# Reading a Nanobody Interface, One Mutation at a Time

The target is a bacterial protein of the phosphoglycerate mutase family. Every structure, contact and outcome below is computed, not measured, so each statement about binding is a prediction.

Target sequence: MIHVYFIRHGQTQWNCERRLQGRTDIPLNEAGRQQISAYQLPSNLSSLRWFHSPLLRAQQTAELLCVDAQTEMALIEMSWGEWEGKTLQQLRSQDPCYFAKQEALGLDLKPQNAESPRLVAARVSTWVESLAIDNEEHYIGCVSHKGVIRAIYALATNWNMLGKAQHKMDYHCAQHFCFDRGRWSIVELNIPL

Starting nanobody, numbered sequentially along the chain: QVQLVESGGGLVQAGGSLRLSCTASGRTISDFNTAWFRQAPGKERDRVSAIYADDGWTWYHDSVKGRFTISRDNAKNTVYLQMNSLKPEDTAVYYCAAIGLTSPSSGYRKIYWGQGTQVTVSS

Predicted structure:
């Protein structure tokens, strides 16, 4: 059984511009640095073994959290492929039929040269499973992205990403999940930082 | 490996000033993001201020903003915390922390801690 605390990276300029980032390596902006620096991790979280996405915004976030952390490729954001750098408004206006078709796929949404949320959840699950050697409880921290956290949430709630999510996640908080025998479950959402 | 040694703590009356020093050895302090933390008795360790390696960006917790100043002297391999207008609630052990890669090509980021220096502010 592995307990996973997720923290989303701080704000970037592309968050302010509503642009899909994916694998594009945008750094934290000033507000993002302030956001993460204001967090005061309790000792039970700050003392964990931490991992972070290889993307710069996640690296910077881990540094600002002041935790021991190592790079983990499985935590990289969902690739948005050809949609990276565009806003949802631009995509909807450029090709509304294709955009609507993609939205209807939910967990299997996959623009050209992108990943689907299902593929994201699969690679994170495979990595977390590789950390489980025995039946003992293990606790880790992960600095990652909204696309990753939402994909894990979808698995934990049996949600196909169509319709309204059962819970509202606050991405200024930590999200606590558990992985046990190939299955994700929610332990506690929206832990204050 | 980097080693951090804090100094400059002590007893001071409210309204007074102290300057804390954090001197690094083994590696260059400018290769690390550096932060000051403090821990009052029975409380969690809280971040007070930070200075970034890359661009010298500084951050202050709201409780110390305008009273505390972090700075770095690369020639002395030292980070300072100038503490002015001290209050009894500033009483804590102050820790220096350096955050950076274990080597230039490493994927591991480590936080290195000093041993702490006591600051006591009497009313």
């Amino acid at each position: 059984m592995i307990h996973v605390y997720f923290i989303r990276h701080g704000q970037t300029q592309w968050n302010c511009e509503r642009r899909l980032q994916g694998r594009t390596d945008i750094p934290l902006n000033e507000a993002g640095r302030q956001q993460i620096s204001a967090y005061q991790l309790p000792s039970n979280l700050s003392s964990l073994r931490w991992f972070h996405s290889p993307l710069l915004r996640a690296q910077q976030t881990a540094e600002l959290l002041c935790v021991d952390a190592q790079t983990e490729m499985a935590l990289i954001e969902m690739s948005w492929g050809e949609w990276e750098g565009k806003t949802l408004q631009q995509l909807r206006s450029q090709d509304p039929c294709y955009f609507a078709k993609q939205e209807a796929l939910g967990l299997d949404l996959k623009p050209q040269n992108a990943e689907s949320p299902r593929l994201v959840a699969a690679r994170v699950s495979t990595w977390v499973e590789s950390l489980a050697i025995d039946n003992e409880e293990h606790y880790i921290g992960c600095v990652s992205h909204k696309g990753v956290i939402r994909a894990i949430y979808a698995l934990a709630t049996n949600w196909n990403m169509l319709g309204k999510a059962q819970h509202k996640m606050d991405y200024h908080c930590a999200q606590h999940f558990c992985f046990d025998r190939g299955r994700w479950s929610i332990v506690e959402l929206n832990i204050p930082l | 490996q980097v080693q951090l040694v804090e100094s400059g703590g002590g007893l001071v009356q409210a309204g007074g000033s102290l300057r804390l020093s954090c001197t690094a050895s083994g590696r260059t302090i400018s290769d690390f993001n550096t932060a000051w933390f403090r821990q009052a008795p029975g409380k969690e360790r809280d971040r007070v201020s930070a200075i970034y390696a890359d661009d010298g960006w500084t951050w202050y917790h709201d409780s110390v903003k305008g009273r505390f100043t972090i700075s770095r002297d690369n020639a002395k391999n030292t980070v300072y915390l100038q503490m002015n207008s001290l209050k009894p609630e500033d009483t804590a052990v102050y820790y220096c922390a350096a955050i950076g890669l274990t080597s230039p090509s490493s994927g591991y980021r480590k936080i290195y801690w000093g041993q702490g220096t006591q600051v006591t502010v009497s009313s």

## The CDR2 and CDR3 loops

What happens if D55Q + R109L go into the starting design, the first current lead? In CDR2, binder D55 forms a salt bridge with target R33. In CDR3, binder R109 pairs with target E63, hydrogen-bonds to H52, packs against Q59 and E63, and shares a backbone pairing with A69.

Prediction: this design ranks far worse, and the lead stays as it was. The model no longer places the binder with confidence, so there are no new contacts to read. One plausible reason is that Q55 lacks the charge that paired with R33; the double change cannot show what R109L does by itself.

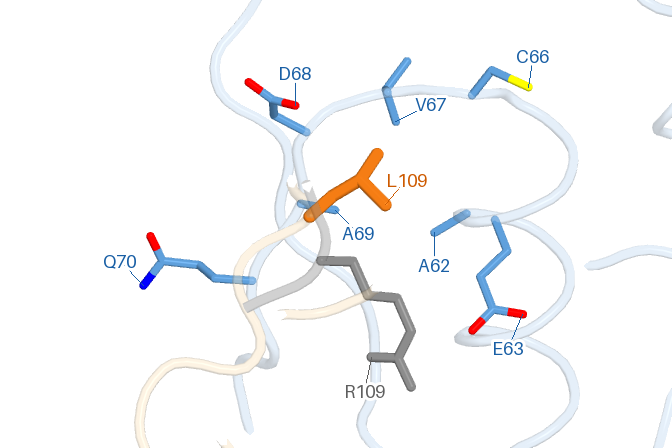
Close-up of R109L laid onto the earlier design's pose, with the old side chain gray, the new one orange, and target residues A62, E63, C66, V67, D68, A69 and Q70 blue. Here and below, any dashes link polar atoms that lie close in one sampled model; some don't hold up in repeat predictions, and the text doesn't count them.

Now take K110W alone. Binder K110, in CDR3, only grazes target D68. Does a large aromatic side chain do better there?

Prediction: K110W is predicted to be very harmful, and the lead is unchanged. Again the binder has no trustworthy placement. Lysine's positive charge suits a spot beside acidic D68, and tryptophan has none to offer, which may be part of the reason.

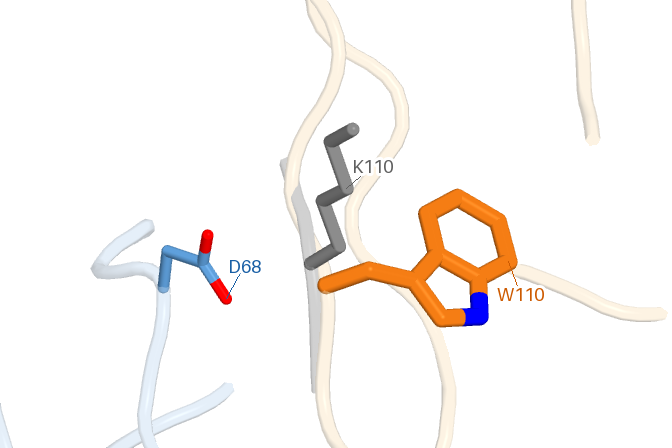
Close-up of K110W beside target D68.

What of D55L + Y108I? D55 still holds its salt bridge with target R33, while Y108, in CDR3, lies against target Q70.

Prediction: predicted affinity decreases sharply, and the lead stays. The pose is lost here too. Leucine cannot replace the charge of D55, a likely contributor, but the share belonging to Y108I remains unknown.

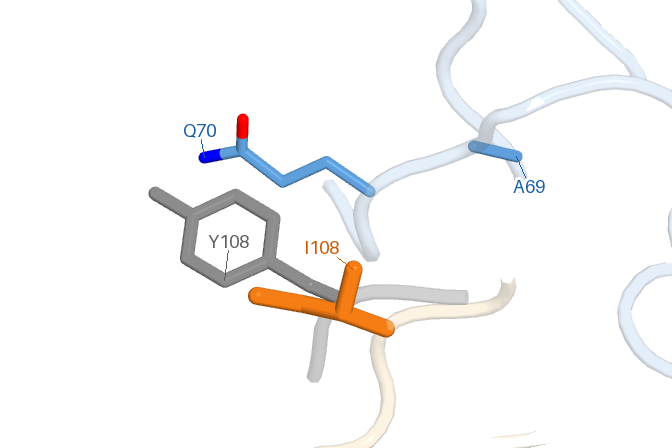
Close-up of Y108I near target A69 and Q70.

## Along the CDR3 strand

Consider G107N + I111T. Binder G107 sits near target A69, Q70 and T71 with only slight contact. I111 packs against target C66, and its backbone hydrogen-bonds to D68. Would two polar side chains help here?

Prediction: the design ranks better and becomes the current lead. N107 now pairs backbone to backbone with target T71. T111 keeps its contacts with C66 and D68, and its side chain adds a hydrogen bond to the backbone of C66. These gains may outweigh some lost framework contacts from D46 and R47, though the two mutations cannot be credited separately.

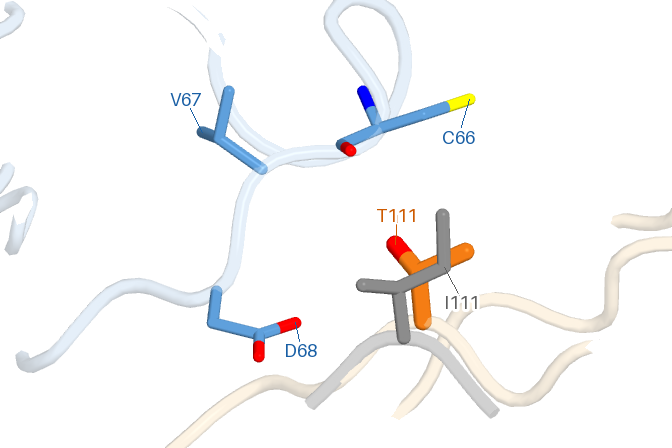
Close-up of I111T with target C66, V67 and D68.

How does I99V + L101R compare? Binder I99 packs against target E63 and C66; L101 has no steady contact with the target.

Prediction: this design is predicted to bind better, and both mutations are carried forward. V99 keeps the same two neighbors, while R101 merely approaches target Q59. New contacts appear elsewhere: E44 and T111 hydrogen-bond to the backbones of S43 and V67, and D46 packs on Q40. The contacts at the mutated positions do not themselves explain the gain.

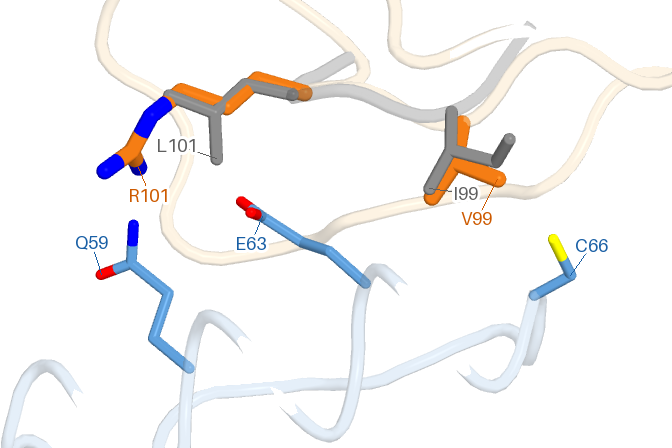
Close-up of I99V and L101R with target Q59, E63 and C66.

Next is Y108R. In the current lead, Y108 packs on target Q70 and hydrogen-bonds to it. Does the position need an aromatic ring?

Prediction: Y108R is predicted to be harmless, ranking about the same, and the lead keeps Y108. R108 still packs on Q70 but loses the hydrogen bond. Binder K110 gains packing on D68, while E44 loses its hydrogen bond to S43. This position seems tolerant, perhaps because either long side chain can lie against Q70.

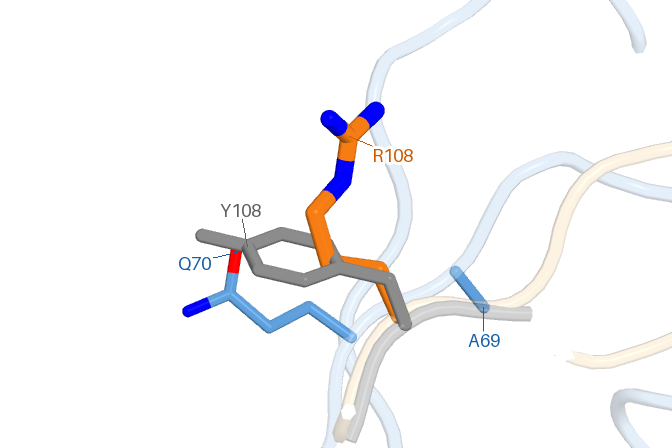
Close-up of Y108R near target A69 and Q70.

Here R109L returns, this time alone. Binder R109 has a salt bridge with target E63, hydrogen bonds to H52 and Q59, and its backbone pairing with A69. What does leucine do in their place?

Prediction: predicted affinity increases, and R109L joins the current lead. L109 packs on target A62, E63 and A69 and keeps the backbone pairing. Nearby, R101 now hydrogen-bonds to H52 and T71, and K110 forms a salt bridge with D68, although W57 loses its hydrogen bond to E30. Leucine's nonpolar side chain plausibly suits the two alanines.

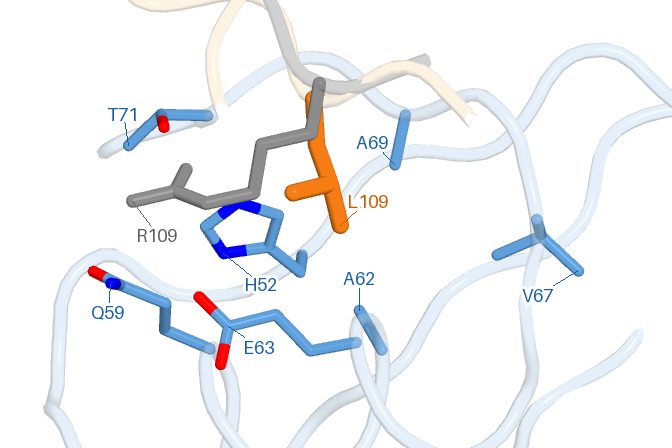
Close-up of R109L with target H52, Q59, A62, E63, V67, A69 and T71.

## CDR3 from position 101 to 111

How much rests on R101? The mutation R101G removes a side chain that hydrogen-bonds to target H52 and T71.

Prediction: the design ranks far worse, and the lead keeps R101. G101 has no steady contact with the target, and contacts from R47 to S37 and from Y52 to Q60 also disappear. Glycine has no side chain to replace arginine's hydrogen bonds, which probably accounts for at least part of the loss.

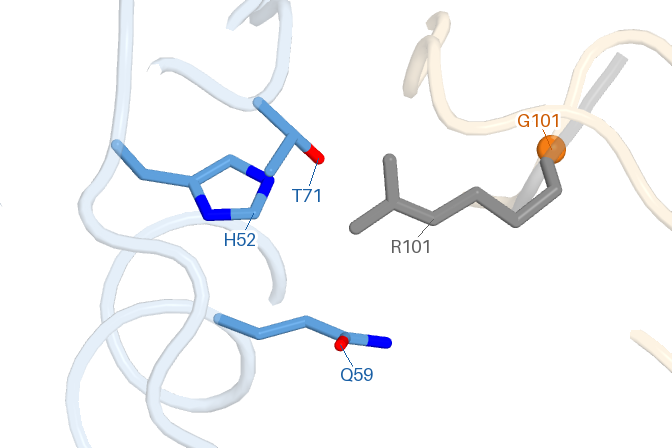
Close-up of R101G with target H52, Q59 and T71.

Would a different positive charge serve? R101K + N107Q tests lysine in place of R101, with its bonds to target H52 and T71, and glutamine in place of N107, which packs on T71 and pairs with it through the backbone.

Prediction: this design is predicted to bind worse, so neither mutation is kept. K101 only brushes Q59. Q107 keeps the backbone bonds to T71 but not the packing. Positive charge at 101 may not be enough without arginine's hydrogen bonds, though N107Q could share the blame.

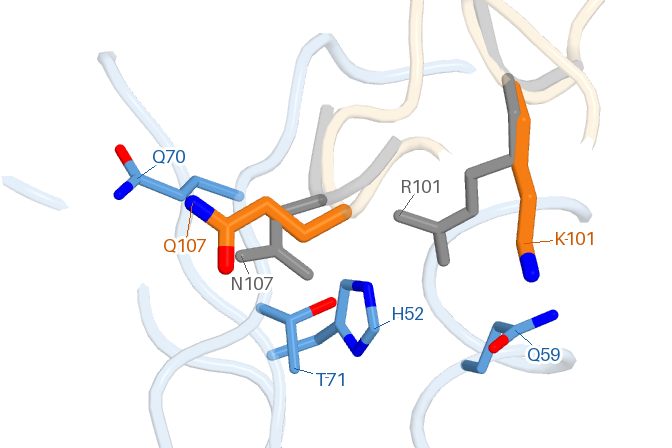
Close-up of N107Q and R101K with target H52, Q59, Q70 and T71.

What about more aromatic surface, with Y108W + L109F? Y108 packs on target Q70; L109 packs on A62, E63 and A69 and pairs with A69 through its backbone.

Prediction: predicted affinity decreases by a large margin, leaving the lead unchanged. W108 touches A69 and Q70. F109 keeps the backbone pairing but exchanges the alanine packing for H52, Q59 and E63. R101 loses its bond to H52, and Y52 loses contacts with R33 and Q60. The added bulk may disturb these neighbors; which mutation matters more is unresolved.

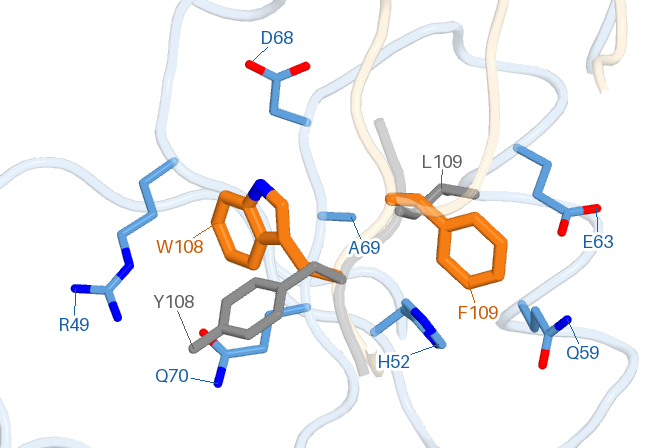
Close-up of L109F and Y108W with target R49, H52, Q59, E63, D68, A69 and Q70.

Does it matter which position is polar and which is greasy? L109R + T111L gives up L109's packing on target A62, E63 and A69, and T111's side-chain hydrogen bond to the backbone of C66.

Prediction: the two mutations together are predicted to be harmless, ranking about the same, and the lead does not change. R109 regains the salt bridge with E63, and L111 packs on C66 and V67. Both keep their backbone bonds. New charge pairing and nonpolar packing may offset what is lost, including contacts made by Y52, W59 and V99.

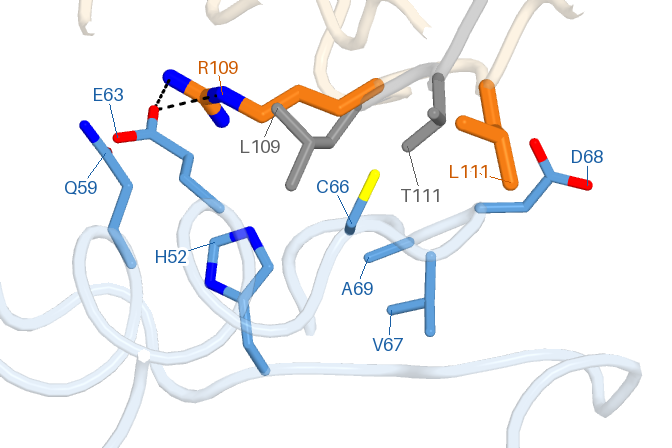
Close-up of L109R and T111L with target H52, Q59, E63, C66, V67, D68 and A69.

## Across CDR2 and CDR3

Y52V + Y108R changes two tyrosines. Binder Y52, in CDR2, packs on target R33 and L64 and hydrogen-bonds to Q60; Y108, in CDR3, packs on Q70. What follows when both rings go?

Prediction: the design ranks better, and both mutations enter the current lead. Yet V52 makes only slight contact with R33 and L64, and R108 only skims A69. W57 regains its hydrogen bond to E30, while R47 and N107 lose some packing. The contacts do not account for the improvement, and the pair leaves its source open.

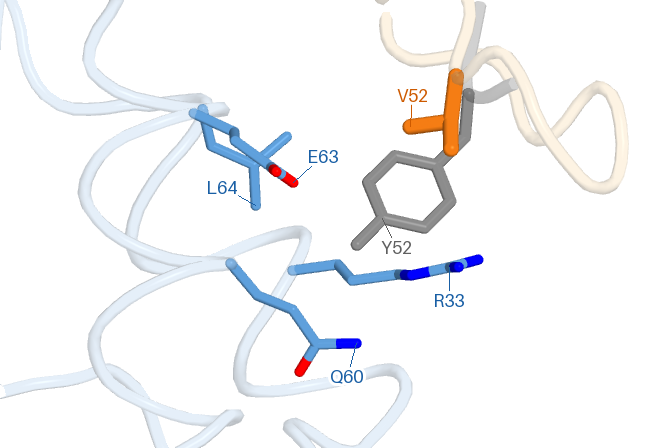
Close-up of Y52V with target R33, Q60, E63 and L64.

Now W57Q + L109M. Binder W57, in CDR2, packs on target E30, R33 and Q34 and hydrogen-bonds to E30. L109 packs on A62, E63 and A69.

Prediction: this combination is predicted to be very harmful, and the lead stays. M109 keeps all of L109's contacts. Q57 hydrogen-bonds to R33 and to the backbone of E30 but no longer packs on Q34. Losing tryptophan's broad aromatic surface is the likelier cause, though the test does not isolate it.

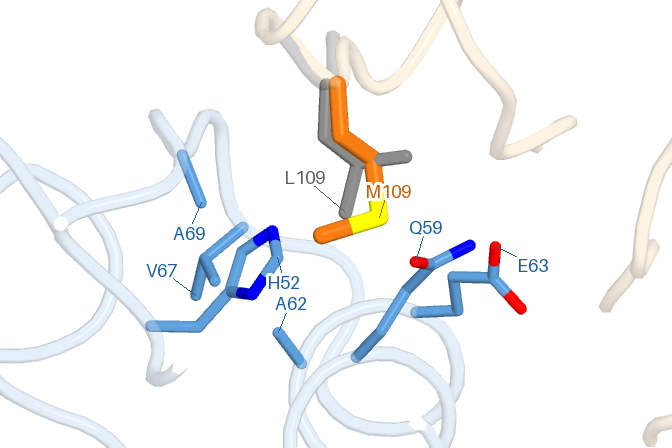
Close-up of L109M with target H52, Q59, A62, E63, V67 and A69.

Two positive side chains change in R101L + K110E. R101 hydrogen-bonds to target H52, and K110 forms a salt bridge with D68. How does the site respond?

Prediction: the design ranks far worse, and the lead keeps both positive residues. L101 finds no steady contact, E110 sits only loosely near D68, and L109 loses its packing on A69. Placing a negative side chain beside negative D68 is unfavorable, and leucine cannot hydrogen-bond to H52; either could contribute.

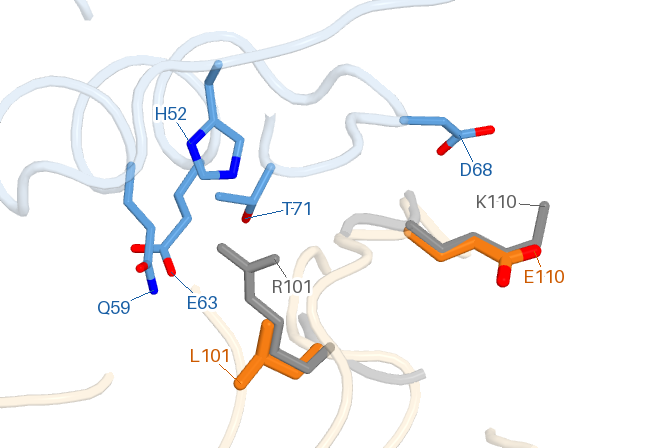
Close-up of R101L and K110E with target H52, Q59, E63, D68 and T71.

## The CDR2 tryptophans and nearby contacts

Can small or polar residues replace both tryptophans, as in W57Q + W59S? W57 covers target E30, R33 and Q34, with a hydrogen bond to E30, while W59 packs on S37 and A38.

Prediction: predicted affinity decreases greatly, and neither mutation is kept. Q57 still reaches E30, R33 and Q34, but S59 barely meets S37. R47 and H61 gain packing on S37 and Q40, evidently without making up the loss. The missing aromatic surface is a reasonable suspect.

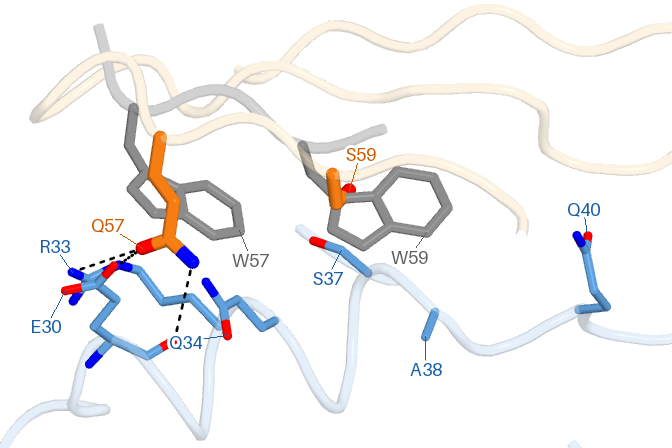
Close-up of W57Q and W59S with target E30, R33, Q34, S37, A38 and Q40.

And W57T + W59L, at the same two positions with the same starting contacts?

Prediction: the design is predicted to bind worse, and the lead retains both tryptophans. T57 has little contact with E30 or R33. L59 does pack on R33, Q34 and S37, while R47 packs on S37 and H61 hydrogen-bonds to Q40. Threonine is much smaller than tryptophan, which may explain part of the drop.

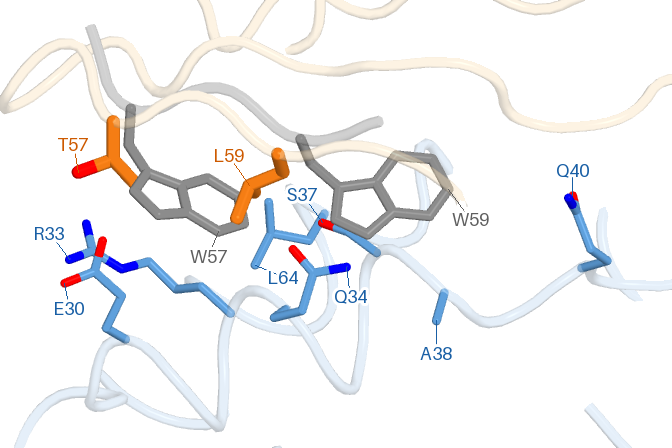
Close-up of W59L and W57T with target E30, R33, Q34, S37, A38, Q40 and L64.

Back in CDR3, what does R108M do? R108 only skims target A69.

Prediction: R108M ranks about the same, so the lead keeps R108. M108 packs on Q70, but that extra contact brings no clear predicted benefit. The contacts do not say why.

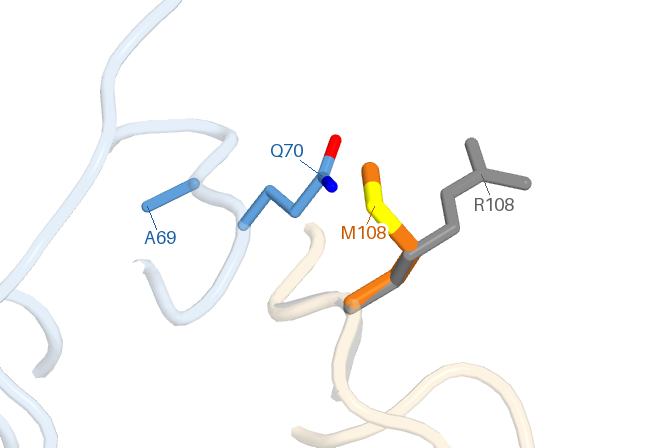
Close-up of R108M near target A69 and Q70.

Finally, D55Q appears by itself, replacing the residue that forms a salt bridge with target R33.

Prediction: D55Q is predicted to be harmful, and the lead stands. Q55 has no steady contact, and W57 loses its hydrogen bond to E30. Glutamine is neutral, so losing the charge pairing with R33 is the likely reason.

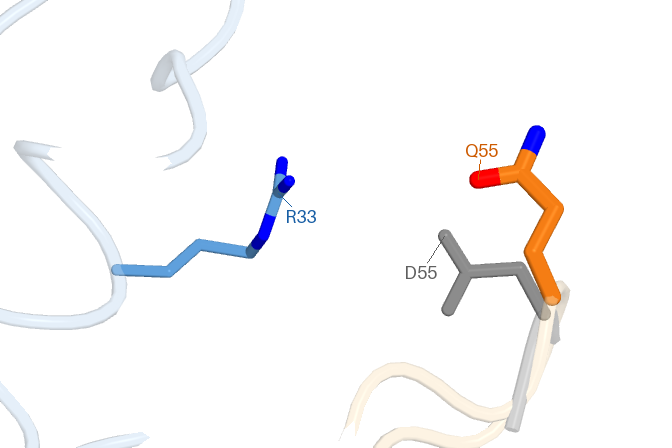
Close-up of D55Q beside target R33.

## The finished interface

The last lead is the overall best, and it ranks far better than the starting design. It carries Y52V, I99V, L101R, G107N, Y108R, R109L and I111T.

Final nanobody: QVQLVESGGGLVQAGGSLRLSCTASGRTISDFNTAWFRQAPGKERDRVSAIVADDGWTWYHDSVKGRFTISRDNAKNTVYLQMNSLKPEDTAVYYCAAVGRTSPSSNRLKTYWGQGTQVTVSS

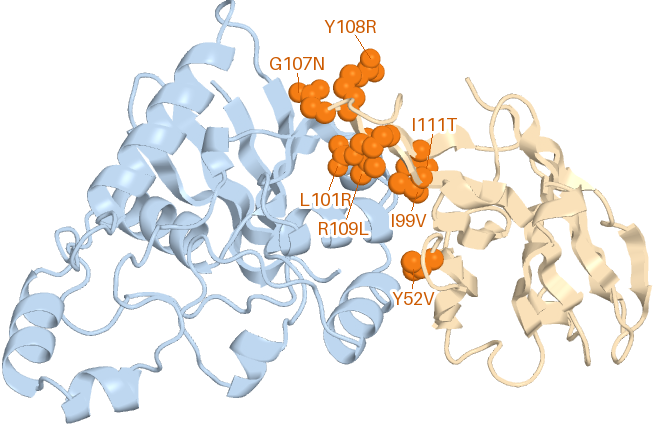
The whole final complex, with the target pale blue, the binder pale orange, and the side chains that differ from the start shown as orange spheres.

## What this target wants from a binder

The predictions favor a negative side chain at binder 55, facing target R33. D55Q alone ranks worse, and both pairs that remove D55 rank far worse. They also favor positive charge at 110, beside target D68: tryptophan alone fails badly, and glutamate does so alongside R101L.

At 101, arginine is favored for its hydrogen bond to target H52. Glycine alone ranks far worse, and lysine and leucine also lose ground, though each with a partner mutation. At 57 and 59, keep the broad aromatic surface of tryptophan over target E30, R33, Q34, S37 and A38. Every replacement of W57 ranks lower, but never in isolation, and W59 is tested only together with W57.

At 109, leucine is favored against target A62 and A69. Arginine may be workable, since it holds level when paired with T111L, while phenylalanine looks risky but was tried only with Y108W. At 107 and 111, asparagine and threonine arrive together in a better design, and their backbone bonds to target T71 and D68 are worth preserving. Leucine at 111 may also be tolerated.

Position 108 looks permissive: arginine for tyrosine, and methionine for arginine, each change little. Valine at 52 and at 99 belongs to improved pairs, so its own value stays uncertain. Above all, avoid stripping charge from 55 or 110, or shrinking the side chain at 101.